A tryptophan on one helix of Skp1-like protein 14, from Phtheirospermum japonicum, offers a broad aromatic face amid charged side chains. That patch is the site for the antibody Fv followed here.

Target: MSPEETEIPLQDVDGETLDTVVTYLNAHDVARDDENEKKKFDGEFLPGKPEMGVLFDVVLAANNLKIEGLMDLVSENFADRIKNKSVEWVTRAFDI

Starting Fv: VH: EVQLVESGGGLVQPGGSLRLSCEASEITLSRHNMNWVRQAPGKGLEWVSIITVGGGTDYADSVKGRFTISRDNSKNTMYLQMNSLRAEDTAVYYCARILIRRSDDFWGQGTLVTVSS VL: QSVLTQPPSVSAAPGQKVTISCSGSSSNIGDYSVSWYQQLPGTAPKLLIYDNNKRPSGIPDRFSGSKSGTSATLGITGLQTGDEADYYCGTVDDSKDFLVFGGGTKLTVL

The structures are models, and every effect on binding comes from a calculation rather than an experiment. Numbering runs sequentially along each chain. Antibody residues carry VH or VL, and all others, including that tryptophan, Trp89, belong to the target.

What do VL Y32F, V92L and D97A do to the starting design? VL Tyr32 in CDR-L1 lies against Met52 and Trp89; in CDR-L3, VL Val92 meets Trp89 and VL Asp97 has no steady partner. Predicted binding is improved, and this mutant becomes the current lead. The pose shifts: VL Phe32 keeps the tyrosine's contacts, VL Leu92 reaches Ala93, and VL Ala97 nestles against Trp89, Arg92 and Ala93. Shedding polar groups probably suits this largely nonpolar patch.

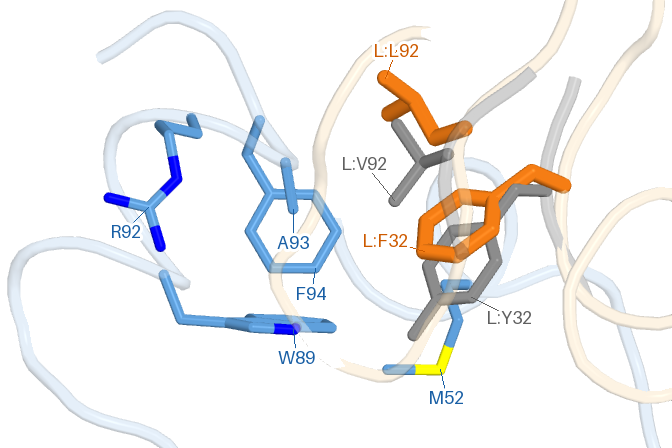
VL Y32F and V92L near Met52, Trp89 and Ala93, with old side chains gray, new ones orange and target residues blue. In every panel, a dashed line is a polar contact in that particular model; the text counts only contacts that most of the models share.

How does the current lead take VH R101W with VL L92F and S95F? VH Arg101 in CDR-H3 hydrogen-bonds to the Gly53 backbone and pairs with Asp57, VL Leu92 touches Ala93, and VL Ser95 grazes Lys85 and Trp89. The mutant ranks far worse. The new tryptophan rests on Gly53 and Phe94 but replaces neither polar bond, a likely cost.

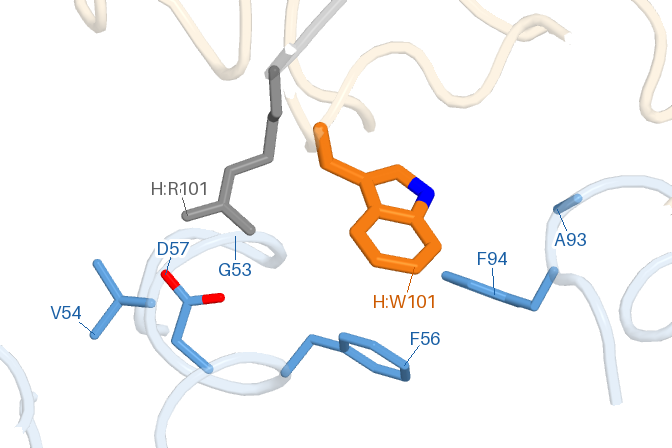
VH R101W beside Gly53, Asp57 and Phe94.

What about VH D58E with the reversions VL L92V and A97D? VH Asp58 in CDR-H2 forms a salt bridge with Arg92, while both VL residues touch Ala93. Predicted binding is reduced. The glutamate meets Arg92 without bridging, the valine only brushes Trp89, and the aspartate finds no partner, suggesting that the lost nonpolar fit matters.

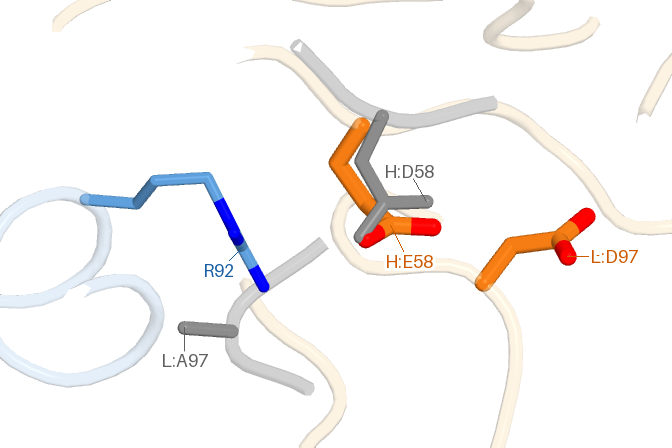
VL A97D and VH D58E near Arg92, with the old binder laid onto the new pose.

Where do VL F32Y, L92V and F98I leave things? The outgoing residues contact Met52 and Trp89, Ala93, and Arg92, respectively. This mutant ranks lower. The tyrosine keeps Met52 but loses Trp89, the valine loses Ala93, and the isoleucine scarcely reaches Arg92. Thinner packing along the helix is a plausible cause.

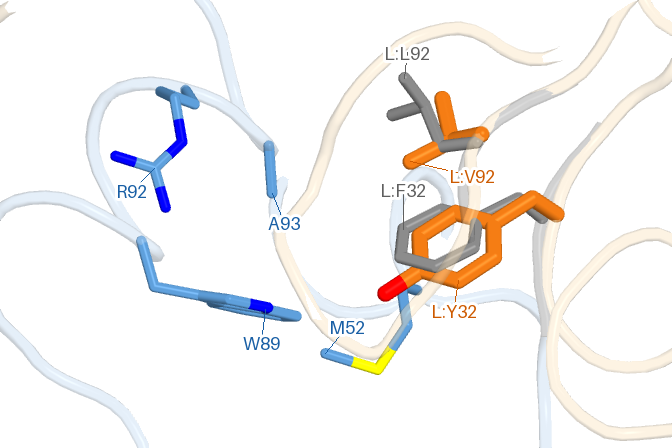
VL F32Y and L92V near Met52, Trp89 and Ala93.

What follows from VH N33K, R97M and R101S? VH Asn33 in CDR-H1 hydrogen-bonds to Asp95 and the Thr91 backbone, VH Arg97 skims Asp95, and VH Arg101 holds Gly53 and Asp57. A much weaker binder is expected. The lysine finds new backbone bonds, but the methionine has no partner and the serine seems too short to do the arginine's job.

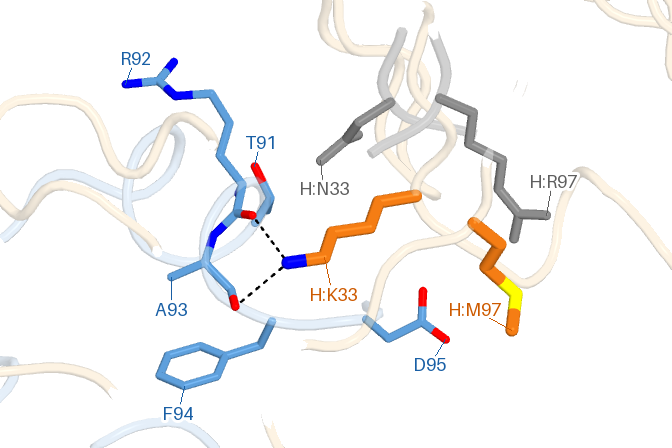
VH N33K and R97M by the stretch from Thr91 to Asp95.

How do VH N33L, VL F32L and VL F98S fare? The asparagine bonds to Thr91 and Asp95, VL Phe32 covers Met52 and Trp89, and VL Phe98 leans on Arg92. They are expected to reduce affinity. In a shifted pose, VL Leu32 retains the ring's partners, but VH Leu33 cannot supply side-chain hydrogen bonds and the serine hardly meets Arg92. Either loss could contribute.

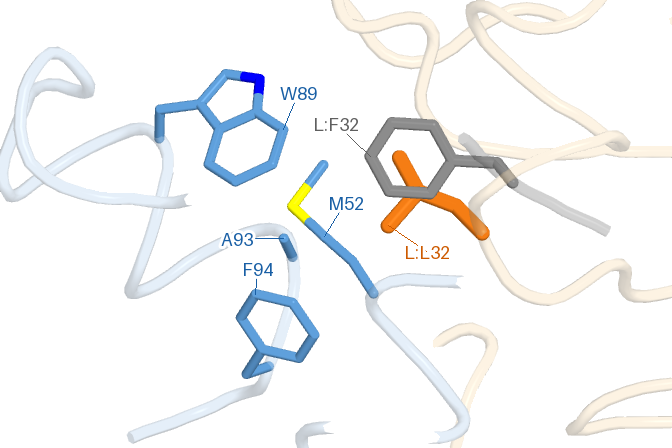
VL F32L among Met52, Trp89, Ala93 and Phe94.

What happens with VL G30E, S33A and F98I? In CDR-L1, VL Gly30 has no steady contact and VL Ser33 hydrogen-bonds to Glu51; VL Phe98 still leans on Arg92. The mutant ranks higher and becomes the current lead, carrying all three mutations forward. The new side chains only graze Glu51 or Arg92, and although VH Thr52 gains contact with Arg92, VH Asp58 loses its salt bridge. The contacts do not explain the gain.

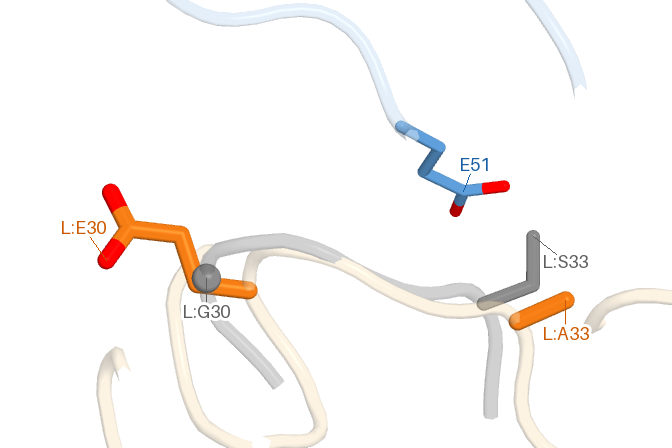
VL S33A and G30E beside Glu51.

What do VH T52L, VH G56N and VL N53H bring? Of these CDR2 residues, only VH Thr52 has steady contacts, with Thr91 and Arg92. Predicted binding is essentially unchanged, so the current lead stays. Both new VH residues reach Glu88, the asparagine with a hydrogen bond, but extending this edge apparently adds little.

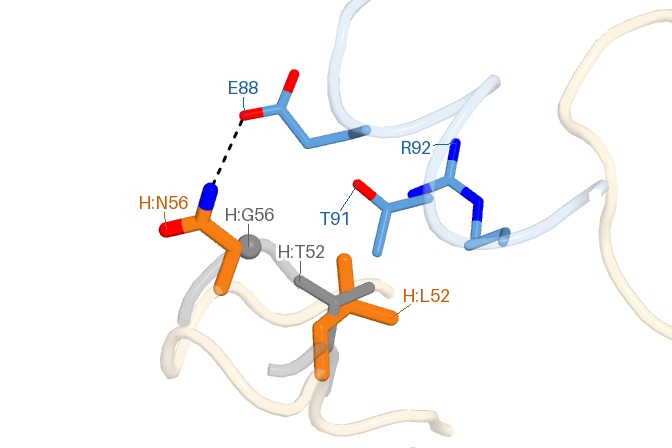
VH T52L and G56N near Glu88, Thr91 and Arg92.

And VH I50Y, VH R101N and VL K54R? VH Ile50 rests on Arg92, VH Arg101 holds Gly53 and Asp57, and VL Lys54 pairs with Glu16. Predicted binding is sharply reduced. The tyrosine adds a hydrogen bond to Arg92 and VL Arg54 switches to Asp14, but the short, neutral asparagine forfeits the bonds to Gly53 and Asp57, probably the main loss.

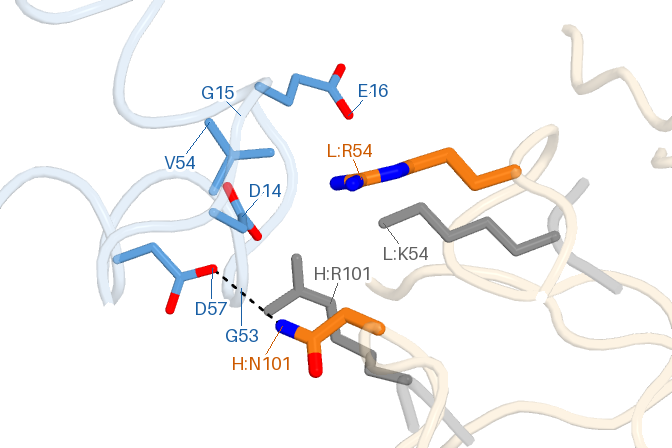
VH R101N and VL K54R near Asp14, Glu16, Gly53 and Asp57.

What comes of VH I98V with VL D51K and S95T? VH Ile98 has no steady partner, VL Asp51 in CDR-L2 sits near the like-charged Glu16 and Glu51, and VL Ser95 skims Trp89. The mutant ranks about level and is not kept. The lysine bridges to Asp14 and Asp57, but lost contacts elsewhere, including VH Asn33's bond to Asp95, may offset that.

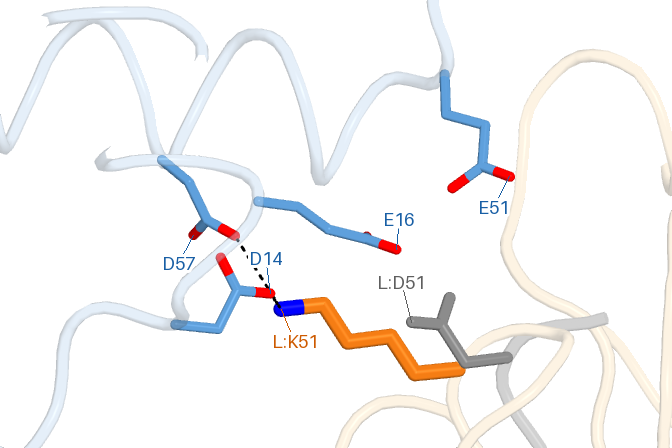
VL D51K among Asp14, Glu16, Glu51 and Asp57.

How does the interface respond to VH R101T with VL D31V and F32N? Besides the arginine's bonds, these involve VL Asp31's salt bridges to Lys49 and Arg81 and VL Phe32's contacts with Met52, Trp89 and Ala93. The mutant ranks far lower, and the pose moves. The new asparagine hydrogen-bonds to Lys85 and Trp89, but neither threonine nor valine can replace a salt bridge, so several losses probably add up.

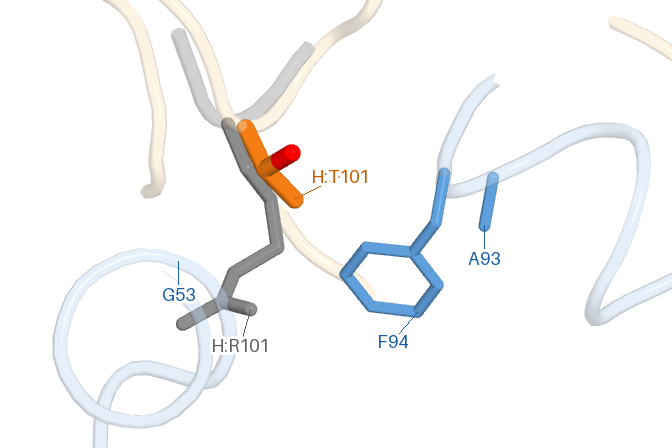
VH R101T near Gly53, Ala93 and Phe94, with the old binder laid onto the new pose.

What is the effect of VL N52M, D94G and K96R? VL Asn52 hydrogen-bonds to Glu51, VL Asp94 pairs with Lys85, and VL Lys96 makes a backbone bond to Arg92. A weaker binder is expected. The backbone bonds at VL 94 and 96 survive, leaving the lost side-chain links to Glu51 and Lys85 as suspects.

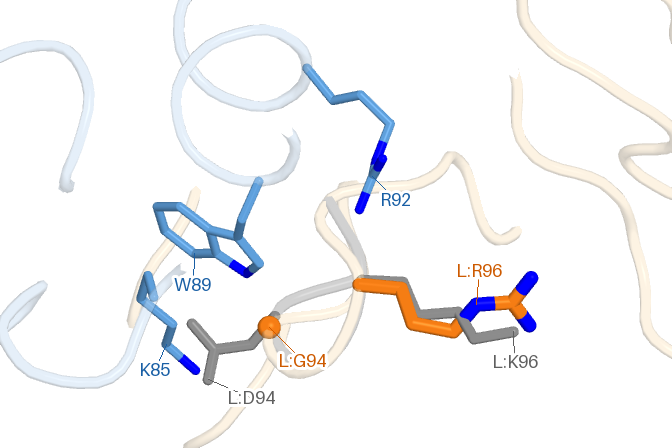
VL D94G and K96R near Lys85, Trp89 and Arg92.

What about VH T52I, VH D58N and VL D94Y? The threonine touches Thr91 and Arg92, VH Asp58 now just grazes Arg92, and VL Asp94 pairs with Lys85. Predicted binding is about the same, and the current lead stands. The tyrosine lies against Lys85 and Trp89 and bonds to the Arg81 backbone, perhaps making up for the salt bridge.

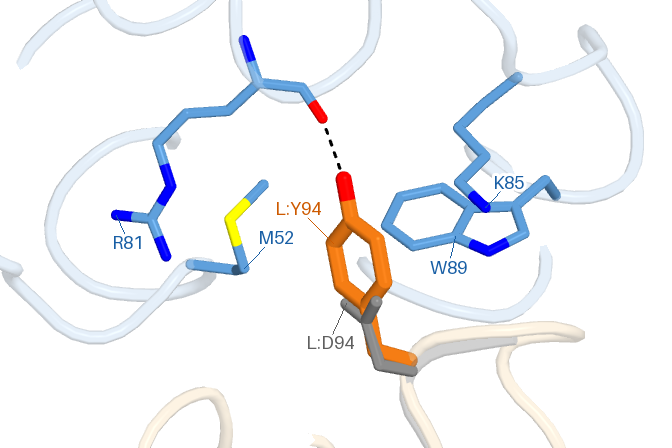
VL D94Y near Arg81, Lys85 and Trp89.

Where does VH T52L land alongside VL E30G and A97D? The threonine meets Thr91 and Arg92, the glutamate skims Glu51, and the alanine fits against Trp89, Arg92 and Ala93. The mutant ranks worse. VL Asp97 pairs with Lys85 but loses Ala93, while VL Asp94 loses its own Lys85 bridge. Since VH T52L appeared earlier without net harm, the VL reversions look the likelier cause.

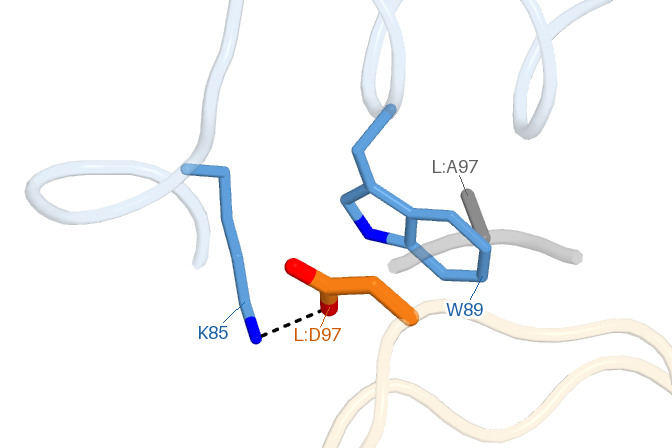
VL A97D near Lys85 and Trp89, with the old binder laid onto the new pose.

What do VH L99E, VL F32V and VL I98L change? VH Leu99 rests on Asp95, VL Phe32 spans Met52, Trp89 and Ala93, and VL Ile98 brushes Arg92. They are expected to reduce affinity greatly. The glutamate puts negative charge beside Asp95, and the valine loses all the ring's partners. Repulsion and lost packing probably both count.

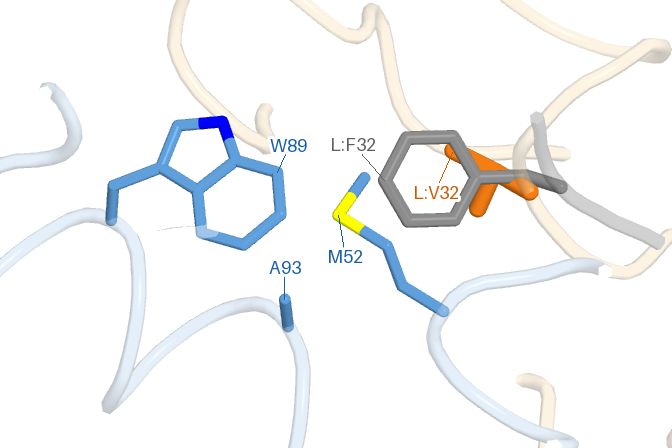
VL F32V near Met52, Trp89 and Ala93.

How does VH R101K do with VL N52I and S95N? The arginine holds Gly53 and Asp57, VL Asn52 bonds to Glu51, and the serine skims Trp89. Predicted binding is greatly reduced. The lysine keeps the Asp57 bridge and adds one to Glu51, yet the Gly53 hydrogen bond goes, as does VL Asn52's bond. Positive charge alone may not be enough.

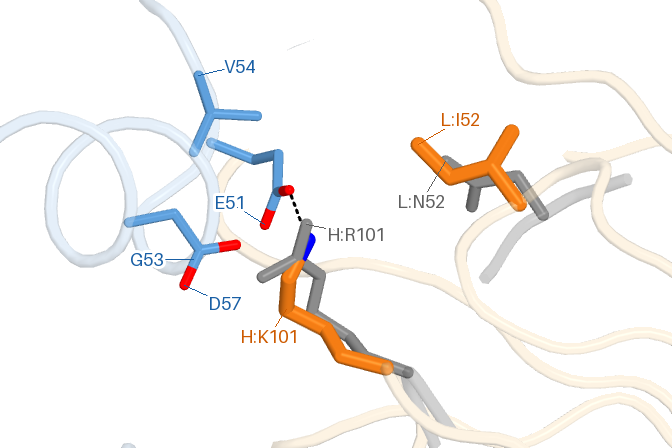
VH R101K and VL N52I near Glu51, Gly53 and Asp57.

And VH I50P with VL A33W and I98V? VH Ile50 rests on Arg92, while VL Ala33 and Ile98 lightly touch Glu51 and Arg92, respectively. The mutant ranks much lower. The tryptophan settles against Gly53 and Phe94 as VH Arg101 loses Gly53, which suggests crowding. The proline still meets Arg92 but may strain its strand.

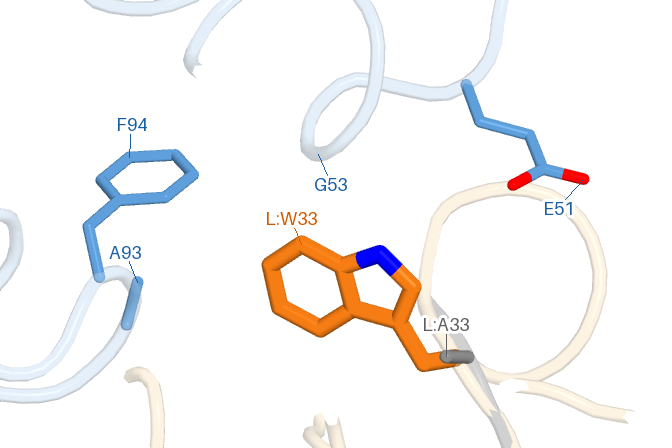
VL A33W near Glu51, Gly53, Ala93 and Phe94.

The best design overall carries VL G30E, Y32F, S33A, V92L, D97A and F98I, with VH unchanged. It ranks far better than the start, and its predicted interface is moderately confident.

Final Fv: VH: EVQLVESGGGLVQPGGSLRLSCEASEITLSRHNMNWVRQAPGKGLEWVSIITVGGGTDYADSVKGRFTISRDNSKNTMYLQMNSLRAEDTAVYYCARILIRRSDDFWGQGTLVTVSS VL: QSVLTQPPSVSAAPGQKVTISCSGSSSNIEDFAVSWYQQLPGTAPKLLIYDNNKRPSGIPDRFSGSKSGTSATLGITGLQTGDEADYYCGTLDDSKAILVFGGGTKLTVL

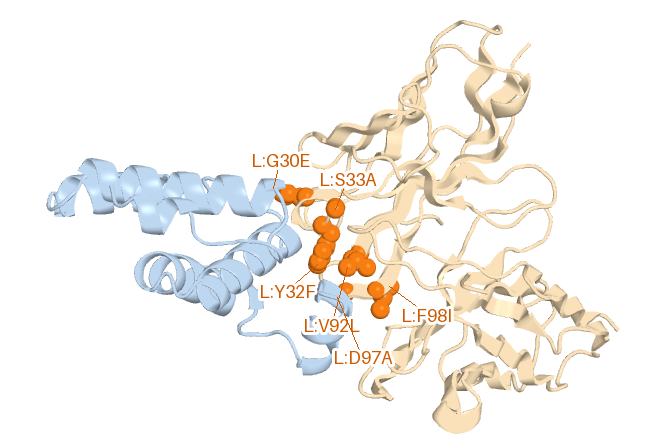
The final complex, with the target pale blue, the binder pale orange and side chains that differ from the start as orange spheres.

Because mutations came in groups, single-residue preferences are inferences. The predictions favor nonpolar cover for Met52, Trp89 and Ala93: phenylalanine at VL 32, leucine at VL 92 and alanine at VL 97. They also favor arginine at VH 101, reaching both Asp57 and the Gly53 backbone; every mutant replacing it ranks far worse.

Around that core, the models favor asparagine at VH 33 for Thr91 and Asp95, asparagine at VL 52 for Glu51, and aspartate at VL 31 for Lys49 and Arg81. VH 52 and VL 94 appear more tolerant. The things to avoid are an acid at VL 97 or facing Asp95, a smaller or more polar residue at VL 32, and bulk at VL 33 that crowds the arginine off Gly53.